Mutating a minibinder against ribonuclease VapC

The target is the bacterial ribonuclease VapC.

Target sequence: MLDTNALAELIRNPQGILAQRLNALQPDAVCTSIVAACELRFGAQRKGSAPLTQRVEQLLQALTVLPLDTPADEHYADIRATLERSGAPVSEGAGSHDLFIAAHARSRGMTLLTRNLREFQWVPGLAVEDWTSEPARATPPQKKRRTATQKDREIK

Starting binder sequence: SLEERQRRAREMAELIARKLKENPGMTAFDVLRENGVTDRGFIIMTLLQLMAIEIEEGIVKDLNQ

Computed backbone of the complex, before any changes:
């Protein structure tokens, strides 16, 4: 499942590392959340760019855009409650859209593809990967999580 | 092969770019439909190549100033 920032990366760098890895897989097996589509469309409208809006429309029409259905509501409640129990300020790091995207991916049993591991790596039971990073091992030891080794699958 | 699919995707993207310039009301999906393209994986590859062409053309415009 691609998040909003991964979708934006495809549009910005259509021959970049993320695009290359997707082309090496079955690209029709890749999907996104309706929540990420909302954010991407809003970003295009806010910018007022007709070429960008056209690129967004074309990409979303070709991708599988998954509806936000049950049990994503249960996952959302669990994830938000987990965040509050950790003592982290809810308003600081997680936009409400990020919580919905995390809940959506986890409810579907899908790996979330994102450029920003910090936003999602704290979520229990969610696999998160950054396909724009180098084949190197983990990200530096900070609050964020390591980049998964799944990057090596693109080489085949 | 992946290389052959990428080459075909680039050729299709170049056709789409030409068709859209000649017919401003036409969409990329109109051209894909006219050419019998239905495979979603190939459509995604083609659209990524089309976006790359559009970026390259913007660079060329800047150099022609």
């Amino acid at each position: 499942m691609l998040d909003t920032n991964a979708l934006a990366e495809l549009i910005r760098n259509p021959q970049g590392i993320l695009a290359q890895r997707l082309n090496a897989l079955q690209p029709d097996a890749v999907c996104t959340s309706i929540v990420a589509a909302c954010e991407l469309r809003f970003g295009a409208q806010r910018k007022g760019s007709a070429p960008l809006t056209q690129r967004v429309e074309q990409l979303l029409q070709a991708l599988t855009v998954l509806p936000l259905d049950t049990p994503a509501d249960e996952h959302y409640a669990d994830i938000r409650a987990t965040l509050e129990r950790s003592g982290a300020p809810v308003s600081e790091g997680a936009g409400s859209h990020d919580l919905f995207i995390a809940a959506h991916a986890r409810s579907r049993g899908m790996t979330l593809l994102t450029r920003n591991l910090r936003e999602f790596q704290w979520v229990p039971g969610l696999a998160v990967e950054d396909w724009t990073s180098e084949p190197a091992r983990a990200t530096p030891p900070q609050k964020k999580r390591r980049t998964a080794t799944q990057k090596d699958r693109e080489i085949k | 092969s992946l290389e052959e699919r990428q080459r075909r995707a680039r050729e299709m993207a170049e056709l789409i770019a030409r068709k859209l310039k000649e017919n401003p009301g036409m969409t990329a999906f109109d051209v894909l439909r006219e050419n019998g393209v239905t495979d979603r994986g190939f459509i995604i590859m083609t659209l990524l190549q089309l976006m790359a062409i559009e970026i390259e053309e913007g660079i060329v415009k800047d150099l022609n100033q």

Every structure and every change in binding described here comes from computation, not from measurement.

1. The binder mutation p.Met51Trp is predicted to stabilize the complex, and the variant becomes the baseline. In helix 3, Met51 rests against target Ile11, Pro14 and Arg55. Tryptophan keeps these neighbors, reaches target Leu10 and Leu59, and hydrogen-bonds to target Gln58. Its broad ring probably fills this largely nonpolar patch better than a slender methionine.

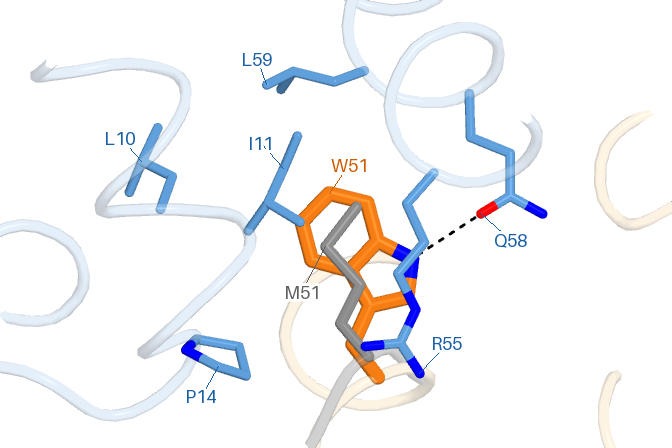
Close-up of p.Met51Trp, with the old side chain gray, the new one orange, and target Leu10, Ile11, Pro14, Arg55, Gln58 and Leu59 blue. Each close-up shows one of several predicted models, with close polar atoms joined by dashes; only those that persist from model to model count as bonds in the text.

2. With p.Phe29Tyr/p.Gly41Met, predicted stability is about the same, so the baseline stays. In helix 2, Phe29 lies against target Gln58, Gln61 and Ala62. Tyrosine preserves much of that packing and hydrogen-bonds to the target backbone at Gln58 and Ala62. Met41 in helix 3 reaches target Leu22 and Val30, yet the added contacts bring no net benefit.

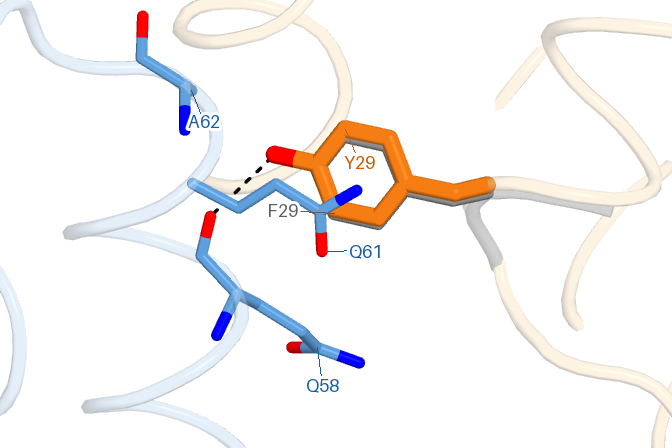
The p.Phe29Tyr mutation beside target Gln58, Gln61 and Ala62.

3. The pair p.Arg40Tyr/p.Glu54Trp is predicted to destabilize the complex greatly and is dropped. In the baseline's helix 3, Arg40 hydrogen-bonds to the backbone of target Leu63, and Glu54 forms a salt bridge with target Arg55. Bulky aromatics may disrupt both polar links, but the variant cannot be placed reliably, so its contacts are unknown.

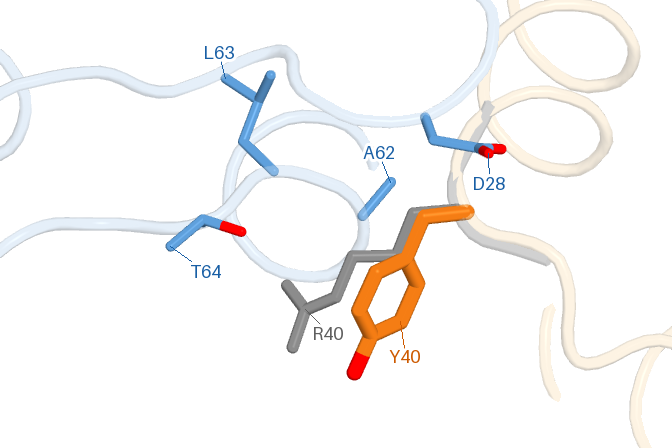
The p.Arg40Tyr mutation, laid onto the earlier design's pose, with target Asp28, Ala62, Leu63 and Thr64.

4. Little predicted change follows p.Trp51Phe/p.Asn64Asp, and the baseline is retained. Phe51 gives up target Leu10 and the hydrogen bond to target Gln58 but still covers Ile11, Pro14, Arg55 and Leu59. Binder loop residue Asp64 only grazes target Arg12 and Lys47. A smaller aromatic ring appears adequate at position 51.

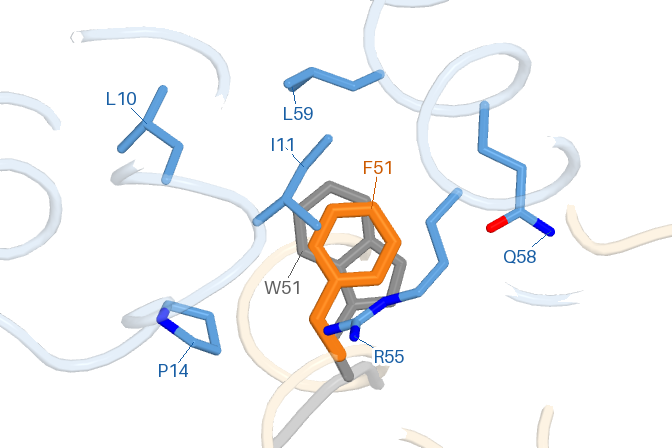
The p.Trp51Phe mutation among target Leu10, Ile11, Pro14, Arg55, Gln58 and Leu59.

5. The mutations p.Ala52Leu/p.Asn64Arg are predicted neither to stabilize nor to destabilize the complex and are not kept. In helix 3, Ala52 touches target Gln15, and the longer leucine also reaches target Pro14. Arg64 merely brushes target Arg12. Extra nonpolar bulk at position 52 seems to be accommodated without adding much.

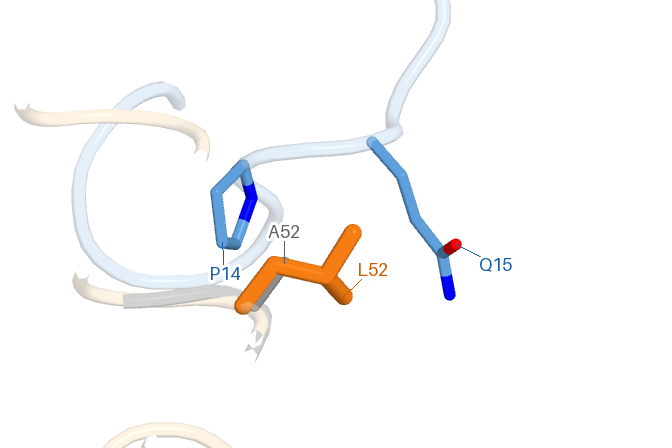
The p.Ala52Leu mutation next to target Pro14 and Gln15.

6. A large destabilization is predicted for p.Phe29Asp/p.Leu47Met, which is discarded. Asp29 sustains none of the ring's contacts with target Gln58, Gln61 and Ala62, whereas Met47 in helix 3 meets target Gln58 as leucine does. Replacing the ring with a short, charged group is the likelier cause, though this trial cannot separate the mutations.

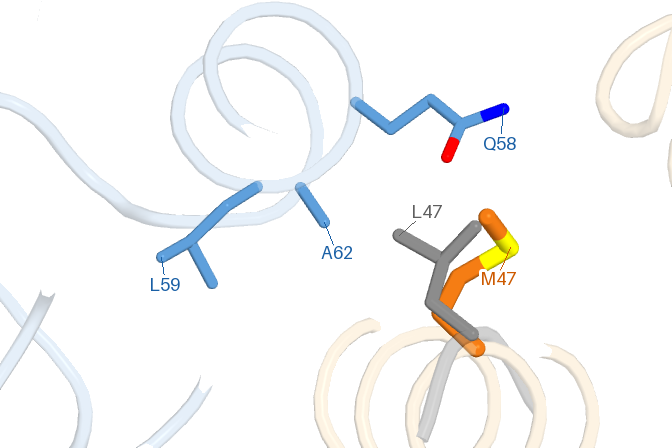
The p.Leu47Met mutation with target Gln58, Leu59 and Ala62.

7. Combining p.Arg40Trp/p.Trp51Tyr is predicted to destabilize the complex severely, and the baseline stands. The mutations replace both the arginine bonded to the backbone of target Leu63 and the ring covering the patch around target Ile11. No dependable binding arrangement emerges, so contacts cannot assign the blame, although an aromatic at position 40 is shared with trial 3.

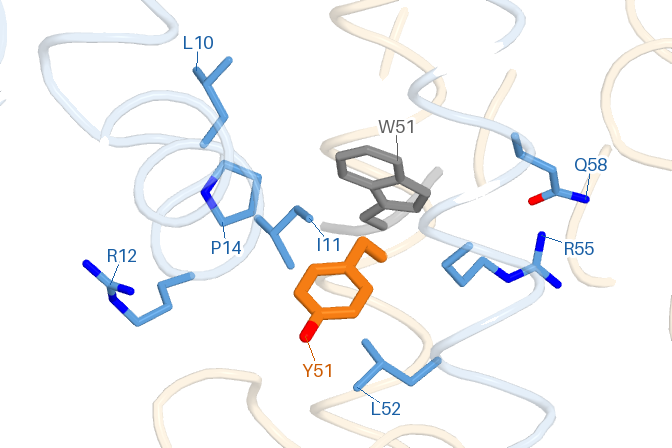
The p.Trp51Tyr mutation with target residues including Leu10, Ile11, Pro14, Arg55 and Gln58.

8. For p.Gln6Phe/p.Arg40Tyr, the prediction is a far less stable complex, and neither mutation is kept. Gln6 in helix 1 scarcely reaches target Asn23, and Phe6 finds no lasting partner. Tyr40 leans on target Ala29 but loses the hydrogen bond to the backbone of target Leu63. This suggests that aromatic packing is a poor substitute for that polar link.

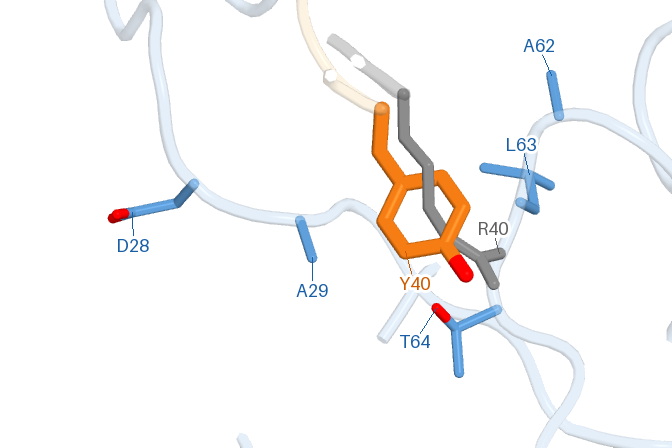
The p.Arg40Tyr mutation near target Asp28, Ala29, Ala62, Leu63 and Thr64.

9. Predicted stability holds level with p.Arg40Ser/p.Asn64Ala, leaving the baseline in place. Ser40 hydrogen-bonds to the target backbone at Ala62 instead of Leu63, while Ala64 hardly meets target Arg12. Binder Arg5 also gains a hydrogen bond to target Gln26. Position 40 may need a bond to the backbone more than it needs length or charge.

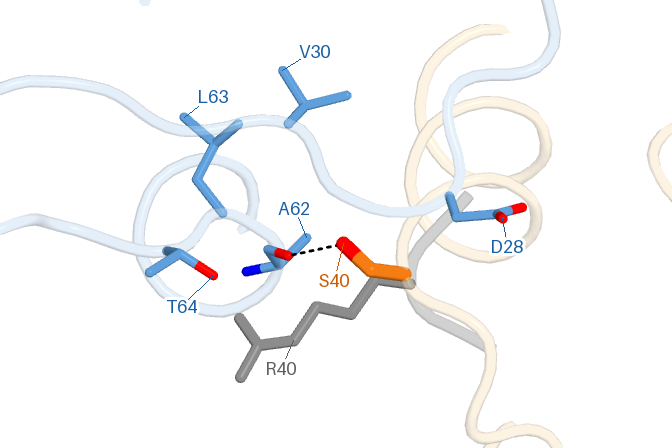
The p.Arg40Ser mutation near target Asp28, Val30, Ala62, Leu63 and Thr64.

10. The variant p.Trp51Phe/p.Leu63Phe is predicted to form a complex about as stable as the baseline's and is set aside. Phe51 retains target Ile11, Pro14 and Arg55 but loses Leu10, Gln58 and Leu59. In the binder's final loop, Phe63 gains target Ala8 and Arg12 while leaving Arg55. The effects may offset each other, or both may be small.

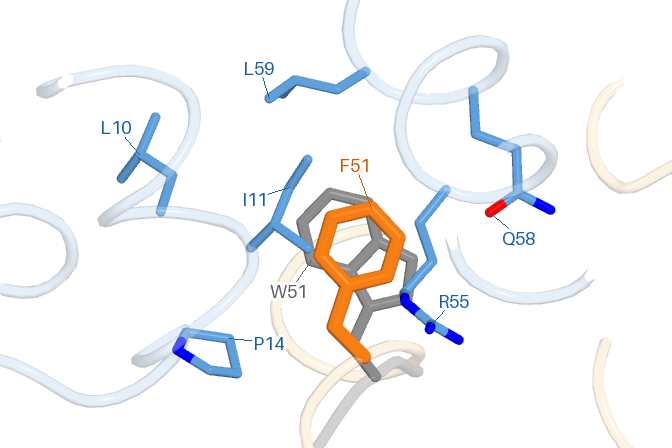
The p.Trp51Phe mutation facing target Leu10, Ile11, Pro14, Arg55, Gln58 and Leu59.

11. On its own, p.Phe29Asp is predicted to destabilize the complex and is rejected. Packing against target Gln58, Gln61 and Ala62 dwindles to a glancing touch on Gln61, and binder Ile44 loses target Val30. This isolates the cost of the substitution, probably because a small carboxylate that favors water cannot replace a flat ring against the target helix.

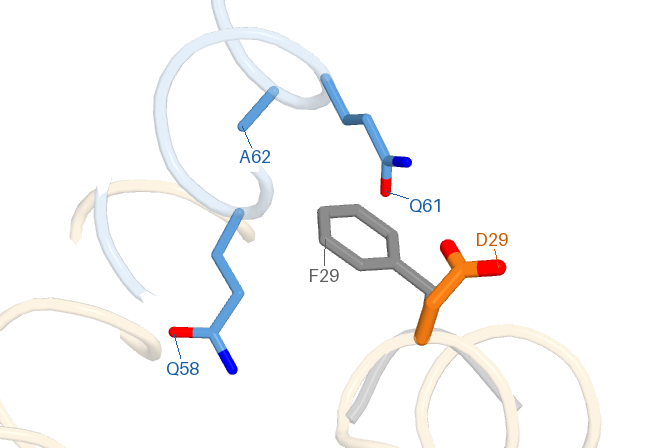
The p.Phe29Asp mutation beside target Gln58, Gln61 and Ala62.

12. Together, p.Gly36Arg/p.Leu63Thr are predicted to stabilize the complex, and both enter the baseline. Binder loop position 36 has no persistent target contact before or after. Binder Leu63 lies against target Ile11, Leu52 and Arg55, whereas the smaller, more polar threonine holds on to none of them here. The contacts do not explain the gain.

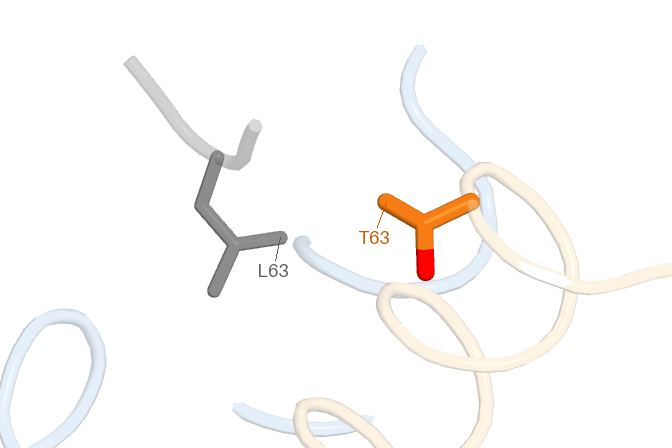
The p.Leu63Thr mutation, with the old binder laid onto the new pose and no target residue close enough to draw.

13. The complex is predicted to be strongly destabilized by p.Ala28Leu/p.Phe29Leu, so the baseline is unchanged. In helix 2, Leu28 makes fuller contact with target Gln58 than alanine does, but Leu29 keeps only target Gln61, losing Gln58 and Ala62. Nonpolar character alone may not replace the ring's shape, although Leu28 could also contribute.

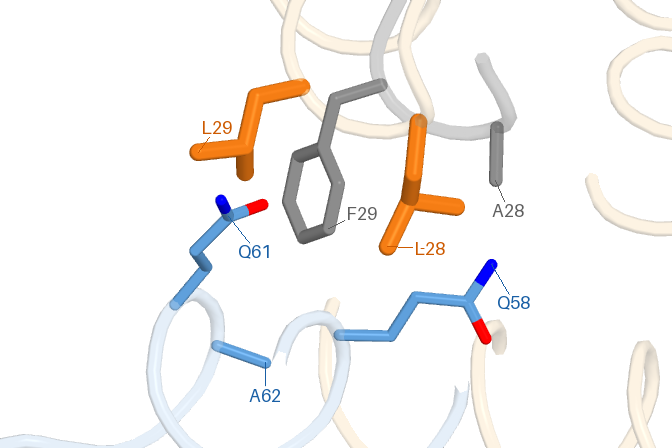
The p.Ala28Leu/p.Phe29Leu mutations with target Gln58, Gln61 and Ala62.

14. Introducing p.Phe29Ile/p.Ile44Leu is predicted to destabilize the complex, and the pair is dropped. Ile29 retains only target Gln61, while Leu44 in helix 3 preserves the contact with target Val30. Binder Arg40 also loses a hydrogen bond that it makes in this baseline to the backbone of target Ala62. The missing ring is again a plausible cause.

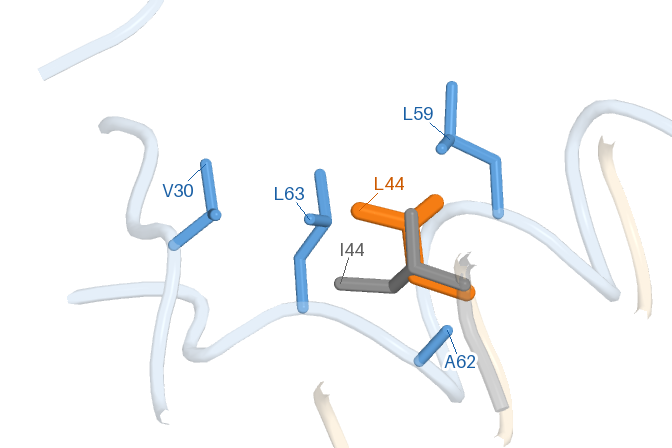
The p.Ile44Leu mutation among target Val30, Leu59, Ala62 and Leu63.

15. With p.Phe29Leu/p.Trp51Asp, predicted stability falls sharply, and the baseline stays. The binder loses the ring beside target Gln61 and Ala62 as well as the ring over target Leu10, Ile11 and Leu59. Burying a charge in the latter patch would probably be costly, but there is no trustworthy model of the new contacts.

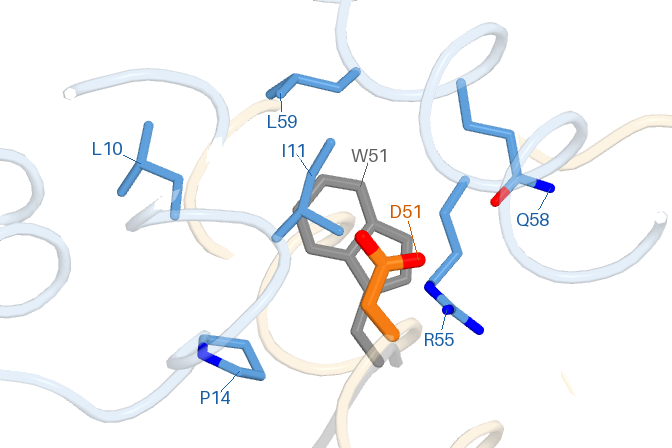
The p.Trp51Asp mutation with target Leu10, Ile11, Pro14, Arg55, Gln58 and Leu59.

16. The helix 3 pair p.Arg40Gln/p.Ile55Asp is predicted to stabilize the complex and is carried forward. Arg40 hydrogen-bonds to the target backbone at Ala62 and Leu63; glutamine's amide bonds at Val30 and Ala62, and it also rests against Val30. Binder Asp55 trades isoleucine's contact with target Pro14 for a salt bridge to target Arg55, which also pairs with binder Glu54. Either mutation, or both, could supply the gain.

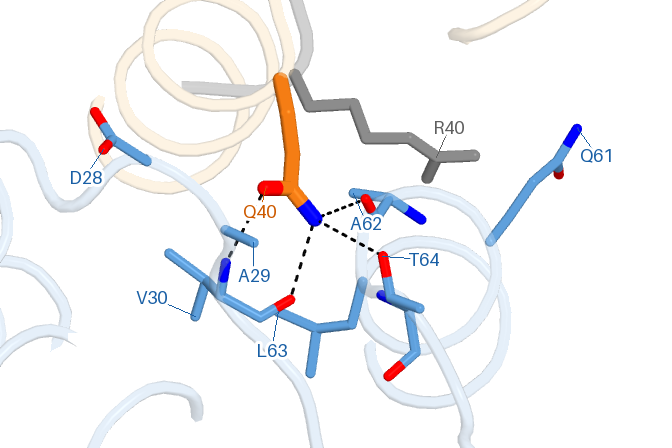
The p.Arg40Gln mutation with target residues including Asp28, Val30, Ala62 and Leu63.

17. Destabilization is predicted for p.Phe29Asp/p.Met45Tyr, which is not adopted. Asp29 only skims target Gln61, and Tyr45 in helix 3 sits against target Asn23 as methionine does. The result resembles that of trial 11, suggesting that tyrosine does not make up for the lost packing at position 29.

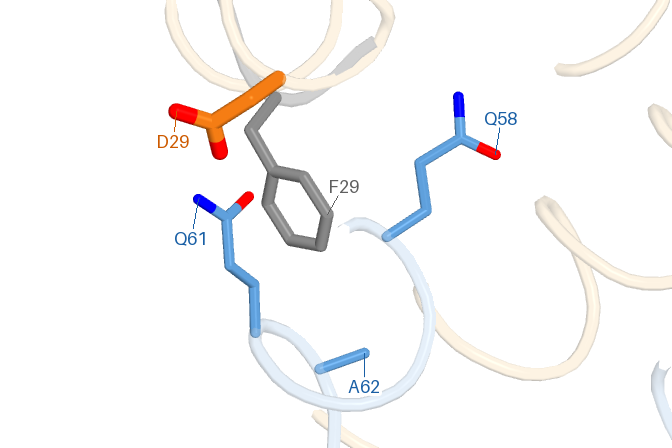
The p.Phe29Asp mutation facing target Gln58, Gln61 and Ala62.

18. The single mutation p.Thr63Asp leaves predicted stability essentially unchanged, and threonine stays. In the current baseline, unlike in trial 12, Thr63 touches target Leu52 and Arg55 and hydrogen-bonds to the latter. Aspartate makes no lasting contact, and binder Asn64 loses target Arg12. These loop contacts therefore seem to contribute little.

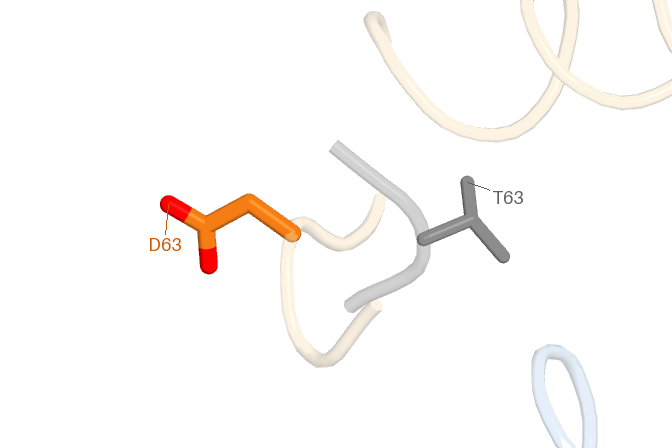
The p.Thr63Asp mutation, with the old binder laid onto the new pose and no target residue near enough to show.

19. The mutations p.Gln40Val/p.Leu47Gln are predicted to destabilize the complex greatly and are discarded. Valine's side chain cannot hydrogen-bond, and the links to the target backbone at Val30 and Ala62 disappear. Gln47 still meets target Gln58 but is more polar than leucine. The lost bonds are a likely cause, though position 47 may share responsibility.

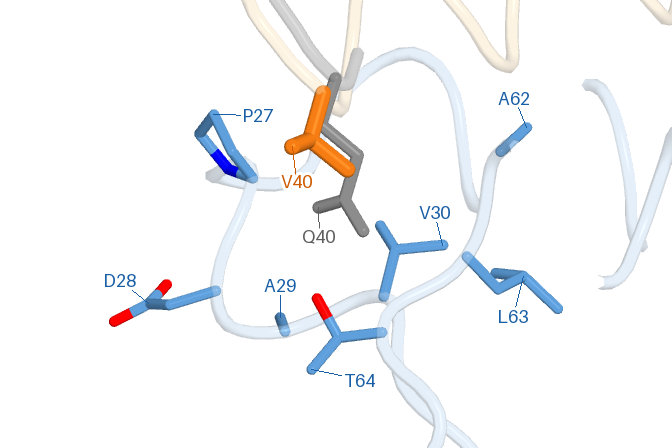
The p.Gln40Val mutation with target residues including Asp28, Val30, Ala62 and Leu63.

The best design is the baseline from trial 16, which carries p.Gly36Arg/p.Arg40Gln/p.Met51Trp/p.Ile55Asp/p.Leu63Thr. Its interface is modelled with confidence, and its complex is predicted to be far more stable than the starting one.

Final binder sequence: SLEERQRRAREMAELIARKLKENPGMTAFDVLRENRVTDQGFIIMTLLQLWAIEDEEGIVKDTNQ

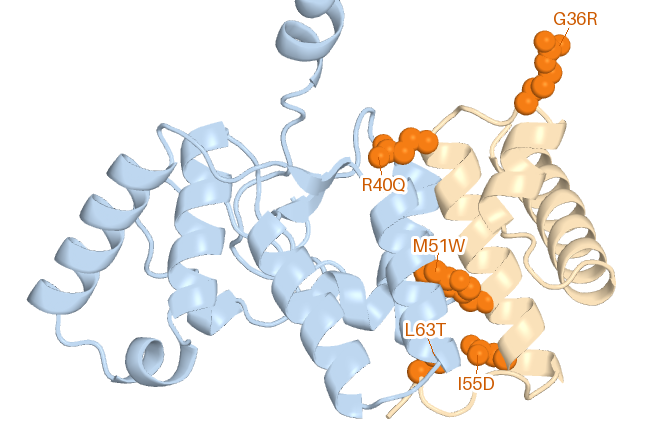
The whole final complex, with the target pale blue, the binder pale orange and side chains that differ from the start as orange spheres.

Against VapC, the predictions favor a binder with aromatic anchors at positions 29 and 51. Phenylalanine or tyrosine at 29 lies along the target helix at Gln58, Gln61 and Ala62. Tryptophan at 51 improves on methionine over target Leu10, Ile11, Pro14 and Leu59, and phenylalanine appears to be tolerated.

They also favor a polar side chain at binder position 40 that can hydrogen-bond to the target backbone near Ala62, such as glutamine, arginine or serine. The best design combines Gln40 with acidic residues at 54 and 55 facing target Arg55, though their separate contributions are untested. Its Ile44, Leu47 and Leu48 supply nonpolar packing along helix 3, while loop positions 63 and 64 accept varied side chains.

The predictions argue against aspartate at binder position 29. On the less direct evidence of paired mutations, they also disfavor leucine or isoleucine at 29, aromatics or valine at 40, and aspartate at 51.